Biochemist: The target is a SnoaL-like domain-containing protein from Paenibacillus.

Target sequence: MIHVVSEKIAALAAAYNAVWNEPDAGLRRKAIEDLWTEAAIHCTDTREEKGHDAIEARIVEAFDKFVDKGSYTFEPLNNVSHHHGVIRLGWVMVPSGGGKTLGAGTVFILLSEDGRIARDYQFTDEV

Starting minibinder: MRRYRVELRFRYRDLNTGEDVEVEAEFEIEIPDDPSELYNVRGTIEKDGRRYPYRLYPNGDSAYVVIEVRYKNKRGKDRIRTVVSRARLRRL

Folding the sequences together gives this model.
């Protein structure tokens, strides 16, 4: 049985995934501002990035390394779930042009009252 | 499997030509009943000489569709960006 999340949650998860693949700086910045609150905190196992400027710098770093130089694409898994203001979603990193999944992870997204991301936590899984 | 009519429209700016492109498509797909198979709901939209591989994520009577759009980066290498759009699903 497919768990149906609300339209707003599904849209946010899809937009979150797309921002990591976006080459246009203006569109990327707008997506960041639409997705994260002004005081949002983006976390990985080694990083804590506060606010839109820092989050943008992190997304640009990952884009440059993996998408632009590495020729990968970040694709969403169909495992979005939501409860108590927290979204869980999975992602995979695949070669552009096809091939096997080479990276995977899970993101936990804590929503603010206005529905934007207040905090998100990326976990990288070994493939 | 169940069969659905998909109605989809998406827009993007072609990063190499500067053109604003709008694609409107209607097509039929089969969506697995088994949730473990939903990661494979994918196909290709062909419009005006362009190919758009996509992956579709059902959500009730709608879906989010992740569409691949090719571009050349500043070094002339082929890369893929994604465009996200919403589709209507109508069960057949």
């Amino acid at each position: 049985m497919i768990h149906v999340v609300s339209e707003k949650i599904a849209a946010l998860a899809a937009a979150y995934n797309a921002v990591w693949n976006e080459p246009d700086a203006g569109l990327r910045r707008k997506a960041i501002e639409d997705l994260w609150t002004e005081a949002a905190i983006h976390c990985t196992d080694t990083r804590e990035e506060k606010g839109h400027d820092a989050i943008e710098a992190r997304i640009v770093e990952a884009f440059d390394k993996f998408v632009d130089k590495g020729s990968y694409t970040f694709e969403p898994l169909n495992n979005v779930s939501h409860h108590h203001g927290v979204i869980r979603l999975g992602w995979v990193m695949v070669p552009s042009g096809g091939g096997k999944t080479l990276g995977a992870g899970t993101v936990f997204i804590l929503l603010s009252e206005d529905g934007r991301i207040a905090r998100d936590y990326q976990f990288t899984d070994e493939v | 499997m169940r069969r659905y009519r998909v109605e989809l429209r998406f827009r993007y700016r072609d990063l190499n030509t500067g053109e604003d492109v709008e694609v409107e498509a209607e097509f039929e797909i089969e969506i697995p009943d088994d949730p473990s198979e939903l990661y494979n709901v994918r196909g290709t939209i062909e419009k005006d000489g362009r190919r758009y591989p996509y992956r579709l994520y059902p959500n009730g009577d709608s879906a989010y569709v992740v569409i691949e759009v090719r571009y050349k980066n500043k070094r002339g290498k082929d890369r893929i960006r994604t465009v996200v759009s919403r589709a209507r699903l109508r069960r057949l």

All structures and outcomes here come from prediction rather than measurement, so real binding may differ.

Binder Arg79 hydrogen-bonds to the backbone of target Val67 and Asp68 and rests against Ser71. Does R79Y improve affinity?

Structural biologist: No, predicted affinity is far poorer, with no reliable binding pose. Tyrosine probably cannot replace arginine's several hydrogen-bond donors at this helix end.

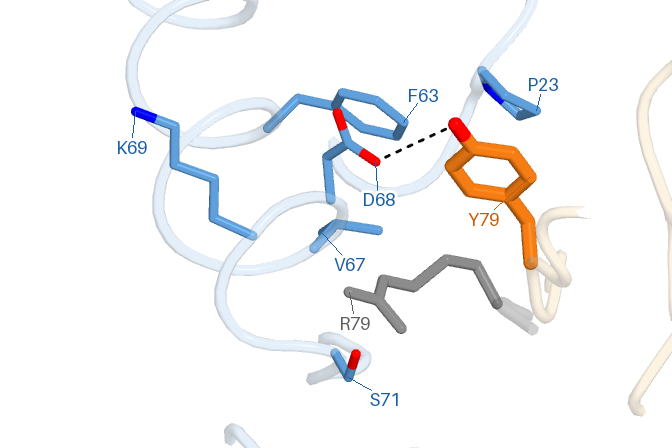
R79Y near target Val67, Asp68 and Ser71, with the old side chain gray, the new one orange and the target blue. In every panel, a dashed line is a polar contact in that particular model; the text follows the consensus of the predictions, so the two can differ.

Biochemist: Binder Arg55 forms a salt bridge with target Glu75, and binder Asn73 hydrogen-bonds to target Asp68. What do R55K, N73R and R79Q do to the interaction?

Structural biologist: They loosen it greatly in the model, leaving the pose uncertain. Losing Arg79 again is a plausible cause, though the edits cannot be separated.

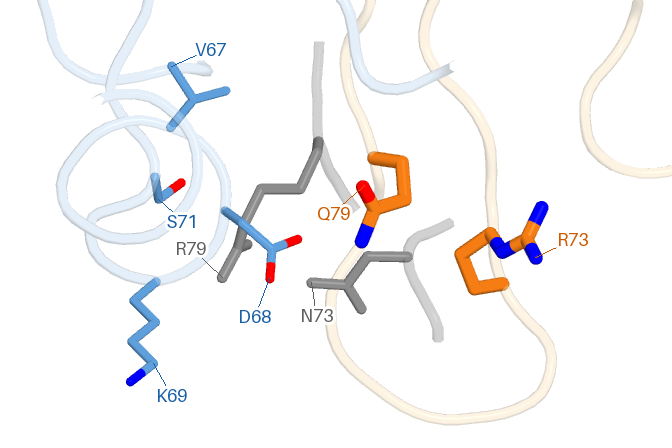
R79Q and N73R overlaid on the earlier pose, near target Val67, Asp68 and Ser71.

Biochemist: Binder Arg70 has no steady target contact. Is R70K likely to make the binder stickier?

Structural biologist: No, predicted binding is about unchanged. Lysine keeps the charge and likewise makes no lasting contact.

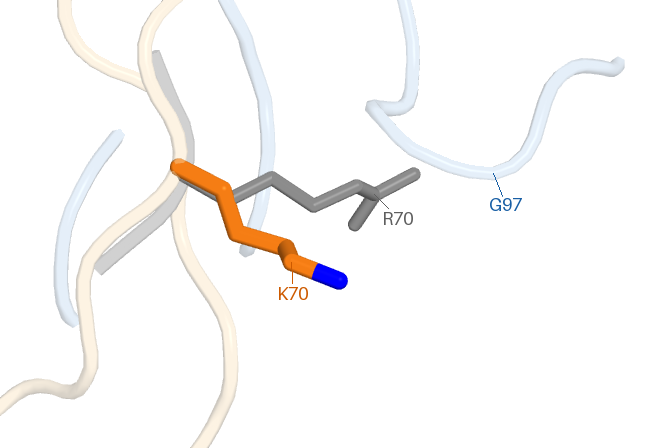
R70K with target Gly97.

Biochemist: Binder Asn59 grazes target Val4 through Glu7, plus Ala10. Does N59D give better affinity?

Structural biologist: No, computed affinity is poorer, and the pose is doubtful. Aspartate may be repelled by target Glu7.

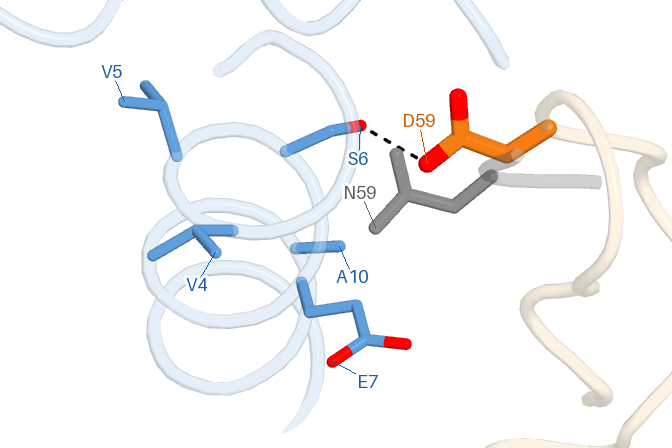
N59D beside target Val5, Ser6, Glu7 and Ala10.

Biochemist: In the binder, Asn40 lacks steady contacts, Arg55 pairs with target Glu75, and Thr82 hydrogen-bonds to target Asn21. What about N40I, R55N and T82F?

Structural biologist: The modelled interaction tightens, making this the current lead. Binder Phe82 packs against target Asn21, Thr73 and Glu75, while binder Ile40 brushes target Pro76 and Asn78. Target Glu75 now hydrogen-bonds to binder Asn55 and forms a salt bridge with binder Arg42. The ring may bury more surface, but no edit earns sole credit.

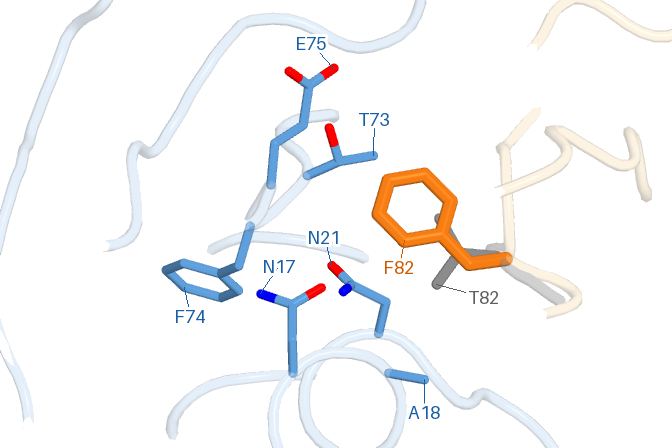
T82F among target Asn21, Thr73 and Glu75.

Biochemist: Binder Asn59 now bonds to target Val5's backbone. Binder Arg75 holds target Asp68 by backbone and charge, and binder Arg81 pairs with target Glu22 and touches Pro23. Is a variant with N59D, R75Q and R81D stickier?

Structural biologist: No, it is predicted to be far less sticky, with no trustworthy pose. Two salt-bridge partners disappear and two acids arrive, probably a poor match for this acidic surface.

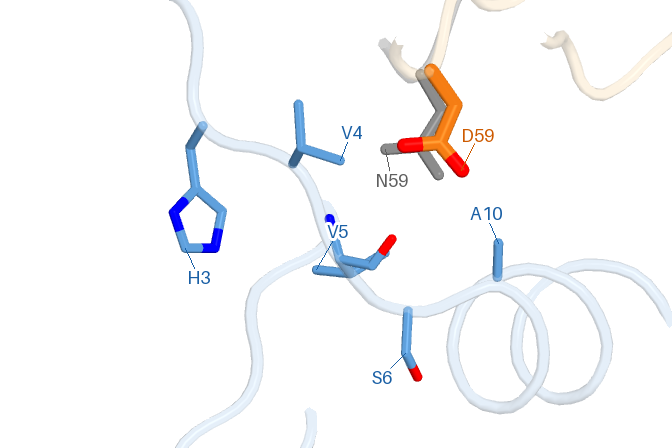
N59D overlaid on the earlier pose, near target Val4, Val5 and Ser6.

Biochemist: Binder Leu38 lies against target Asn78 and Asn79, while binder Arg75 and Arg79 grip target Asp68. Do L38Y, R75D and R79D raise affinity?

Structural biologist: No, expected affinity falls sharply, and no clear pose emerges. The aspartates would probably repel target Asp68, so tyrosine's own effect is unknown.

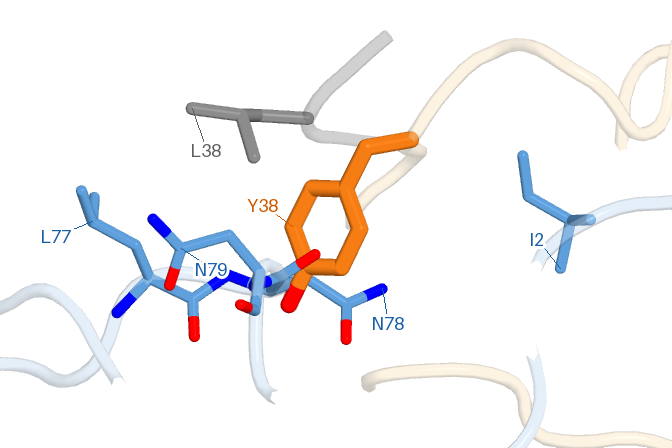
L38Y overlaid on the earlier pose, near target Asn78 and Asn79.

Biochemist: Binder Val84 touches target Ala14. What does V84L do to the interaction?

Structural biologist: It tightens the predicted interaction and joins the current lead. Leucine reaches target Ala15 too, plausibly covering the helix's small methyl groups better. Binder Asn59 gains a hydrogen bond to target Glu7, although bonds to target Glu75, Pro76 and Asn78 are lost.

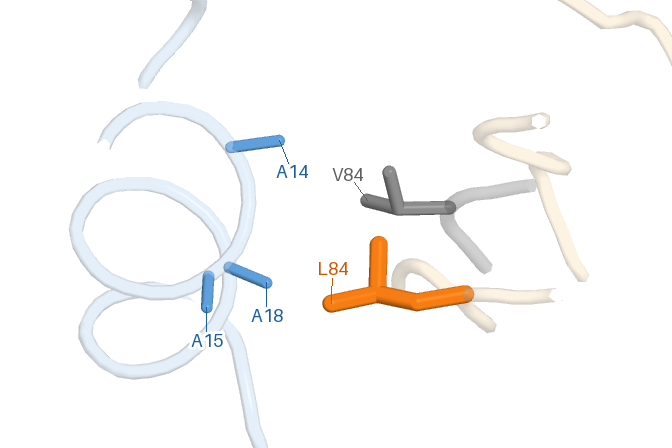
V84L facing target Ala14, Ala15 and Ala18.

Biochemist: Binder Leu15 touches target Pro23, binder Tyr64 covers target Glu7, Ala11 and Ala14, and binder Asn73 bonds to target Asp68. Would L15R, Y64L and N73D make it stickier?

Structural biologist: No, it is much less sticky in the model, with an unsettled pose. An acid facing target Asp68 is one suspect, and lost nonpolar contact with Pro23 another.

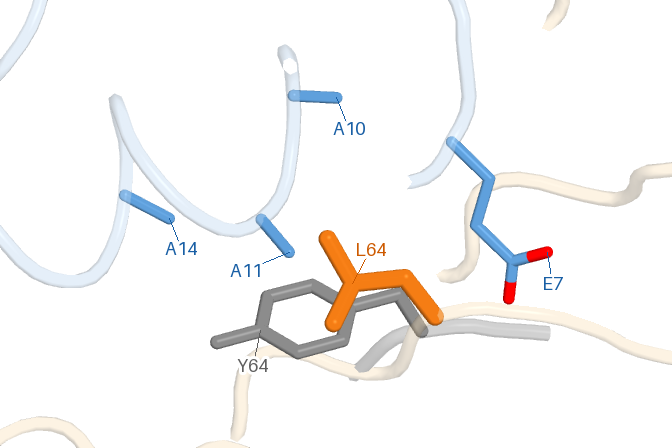
Y64L facing target Glu7, Ala11 and Ala14.

Biochemist: Binder Asn59 bonds to target Glu7, which binder Ser62 just brushes, and binder Arg81 still meets target Glu22 and Pro23. Is affinity better with N59R, S62P and R81P?

Structural biologist: No, it is predicted to be far poorer, without a dependable pose. Prolines lack a backbone hydrogen-bond donor and may distort both strands, and the salt-bridging arginine is gone.

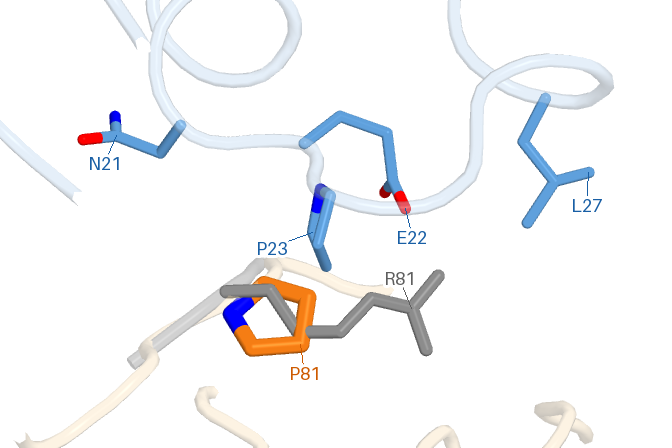
R81P overlaid on the earlier pose, near target Glu22 and Pro23.

Biochemist: What does Y64T do, given that binder Tyr64 spans target Glu7, Ala11 and Ala14?

Structural biologist: Nothing notable; the computed interaction holds, and the current lead stays. Threonine touches target Ala11 and hydrogen-bonds to Glu7, while binder Asn59 loses its bond there. The ring seems dispensable.

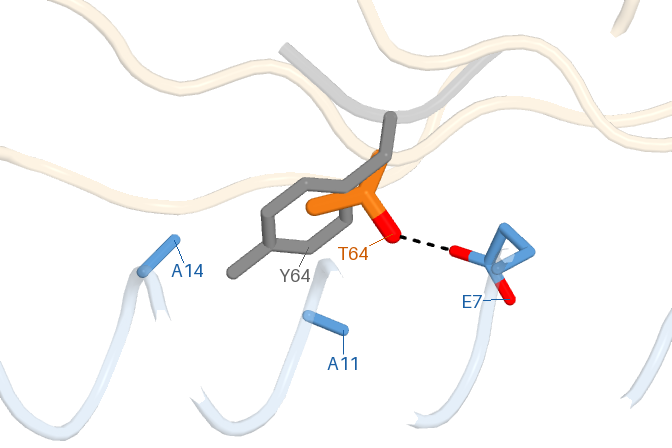
Y64T beside target Glu7, Ala11 and Ala14.

Biochemist: Binder Ser36 barely reaches target Ile2, and binder Asn59 and Tyr64 both contact target Glu7. Is the combination of S36R, N59A and Y64T stickier?

Structural biologist: Yes, it is predicted to be stickier and becomes the current lead. Binder Arg36 hydrogen-bonds to target Asn78 and the backbones of Asn78 and Val80. Binder Ala59 touches target Glu7, binder Thr64 touches target Ala11, and binder Leu38 adds packing against target Ile9, Ala10 and Val80. Since Y64T alone is neutral, the gain may come from arginine anchoring the loop, alanine making room, or both.

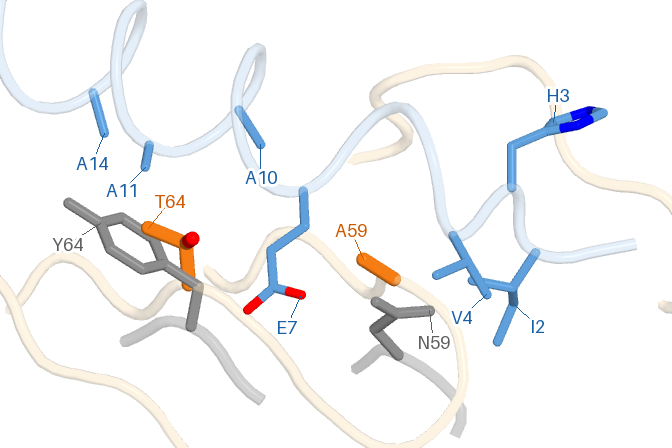
Y64T and N59A near target Glu7, Ala10 and Ala11.

Biochemist: Binder Glu37 skims target His3, Ser6, Val80 and His82. Binder Tyr57 covers target Ala10 and Ala14, and binder Tyr71 meets target Pro23. Do E37D, Y57N and Y71R improve affinity?

Structural biologist: No, modelled affinity is far poorer, and the pose is unreliable. Replacing two rings with polar groups probably sacrifices nonpolar packing.

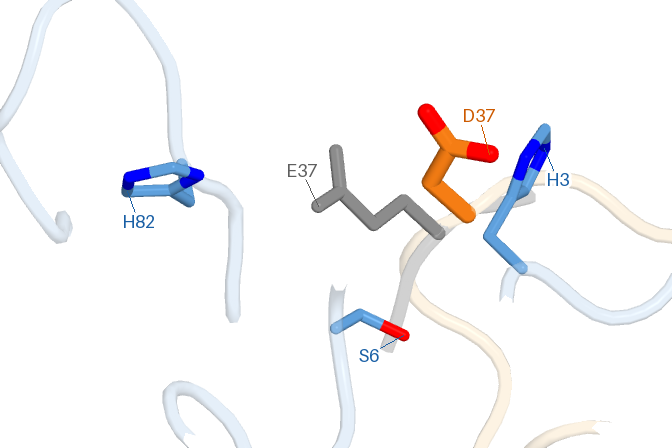
E37D overlaid on the earlier pose, near target His3, Ser6 and His82.

Biochemist: Binder Arg42 bonds to the backbone of target Pro76, which binder Asn55 grazes. Binder Phe82 contacts target Ala18 and Thr73. What do R42W, N55T and F82M do?

Structural biologist: Little; the predicted interaction holds, so they are not kept. Tryptophan packs against target Pro76 and Asn78, threonine grazes Pro76, and methionine meets Ala18 and Asn21. New packing may offset the lost bond.

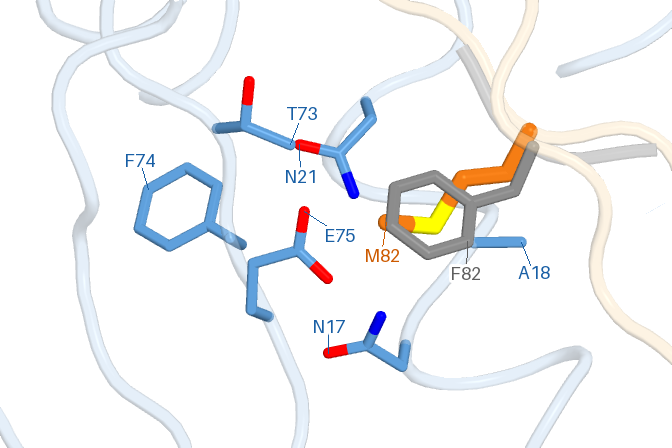
F82M among target Ala18, Asn21 and Thr73.

Biochemist: Binder Leu84 covers target Ala14 and Ala15, and binder Arg86 pairs with target Glu7. With binder Arg42 still on target Pro76, would R42H, L84Y and R86W be stickier?

Structural biologist: No, the prediction is far less sticky. Histidine makes no steady contact, tyrosine shifts to target Ala15 and Ala18, and tryptophan touches Glu7 without a salt bridge. Binder Arg36 also loses its bonds to target Asn78, and binder Leu38 leaves target Ala10, so the bulky rings may be displacing the binder.

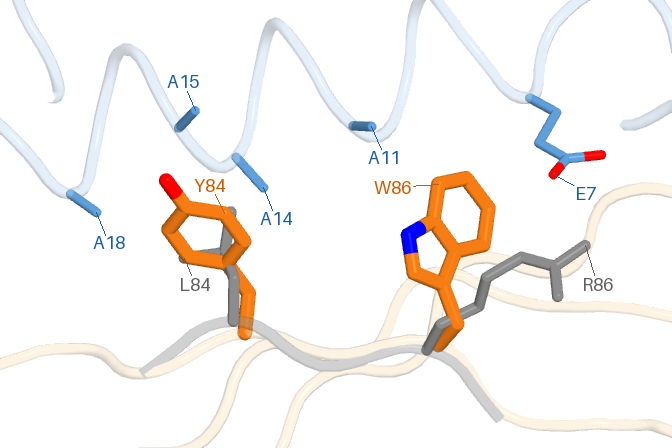
L84Y and R86W along target Glu7, Ala14, Ala15 and Ala18.

Biochemist: Binder Asp20 has no steady target contact. Does D20E give better affinity?

Structural biologist: No, predicted affinity is about equal. Glutamate keeps the charge and also stays clear of the target.

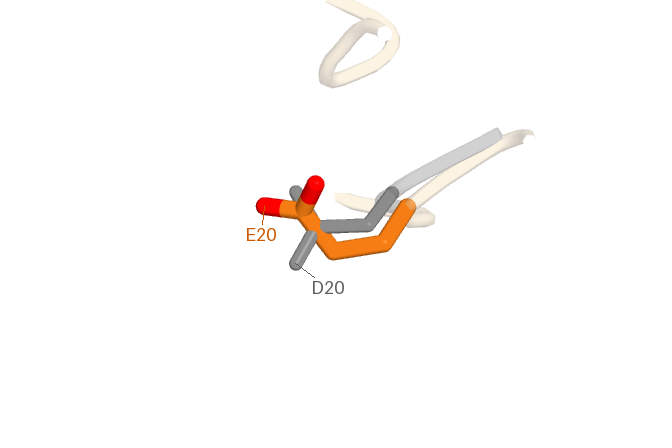
D20E, with no target residue close enough to draw.

Biochemist: Binder Thr64 touches target Ala11, and binder Glu68 sits near the like-charged target Glu75. What do T64V and E68H do to the interaction?

Structural biologist: They tighten it in the model, and both are kept. Valine contacts target Ala10 and Ala11, histidine lightly touches target Glu75, and binder Phe82 now packs against Glu75. Better nonpolar fit and relief of repulsion could both contribute.

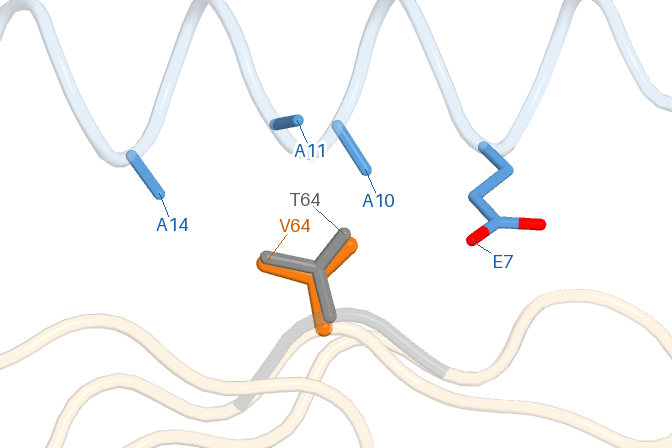
T64V facing target Glu7, Ala10, Ala11 and Ala14.

Biochemist: Which design is best overall?

Structural biologist: That variant, carrying S36R, N40I, R55N, N59A, Y64V, E68H, T82F and V84L. It is predicted to bind far better than the start, with a confident interface.

Final sequence: MRRYRVELRFRYRDLNTGEDVEVEAEFEIEIPDDPRELYIVRGTIEKDGRRYPYNLYPAGDSAVVVIHVRYKNKRGKDRIRFVLSRARLRRL

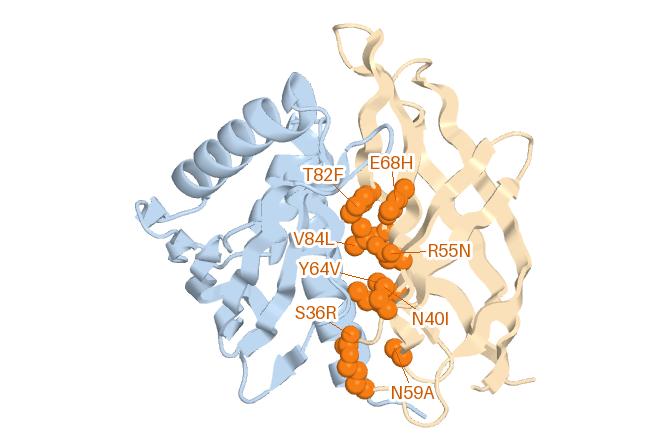
The final complex, with the target pale blue, the binder pale orange and changed side chains as orange spheres.

Biochemist: What does this target want from a binder?

Structural biologist: The predictions favor nonpolar cover for target Ala10, Ala11, Ala14, Ala15 and Ala18, supplied by binder Leu38, Tyr57, Val64, Val66, Phe82 and Leu84. Binder Leu15 and Tyr71 similarly cover target Pro23.

Around that patch, they favor hydrogen-bond donors and positive charges: binder Asn73, Arg75 and Arg79 at target Asp68, binder Arg81 at target Glu22, binder Arg86 at target Glu7, and binder Arg36 at the backbone of target Asn78 and Val80.

They disfavor acids facing the target's acids, replacing Arg79, strand prolines, and bulky rings at binder positions 84 and 86 together. Only the effects of R79Y, N59D and V84L are isolated among the gains and losses, so the remaining preferences are more tentative.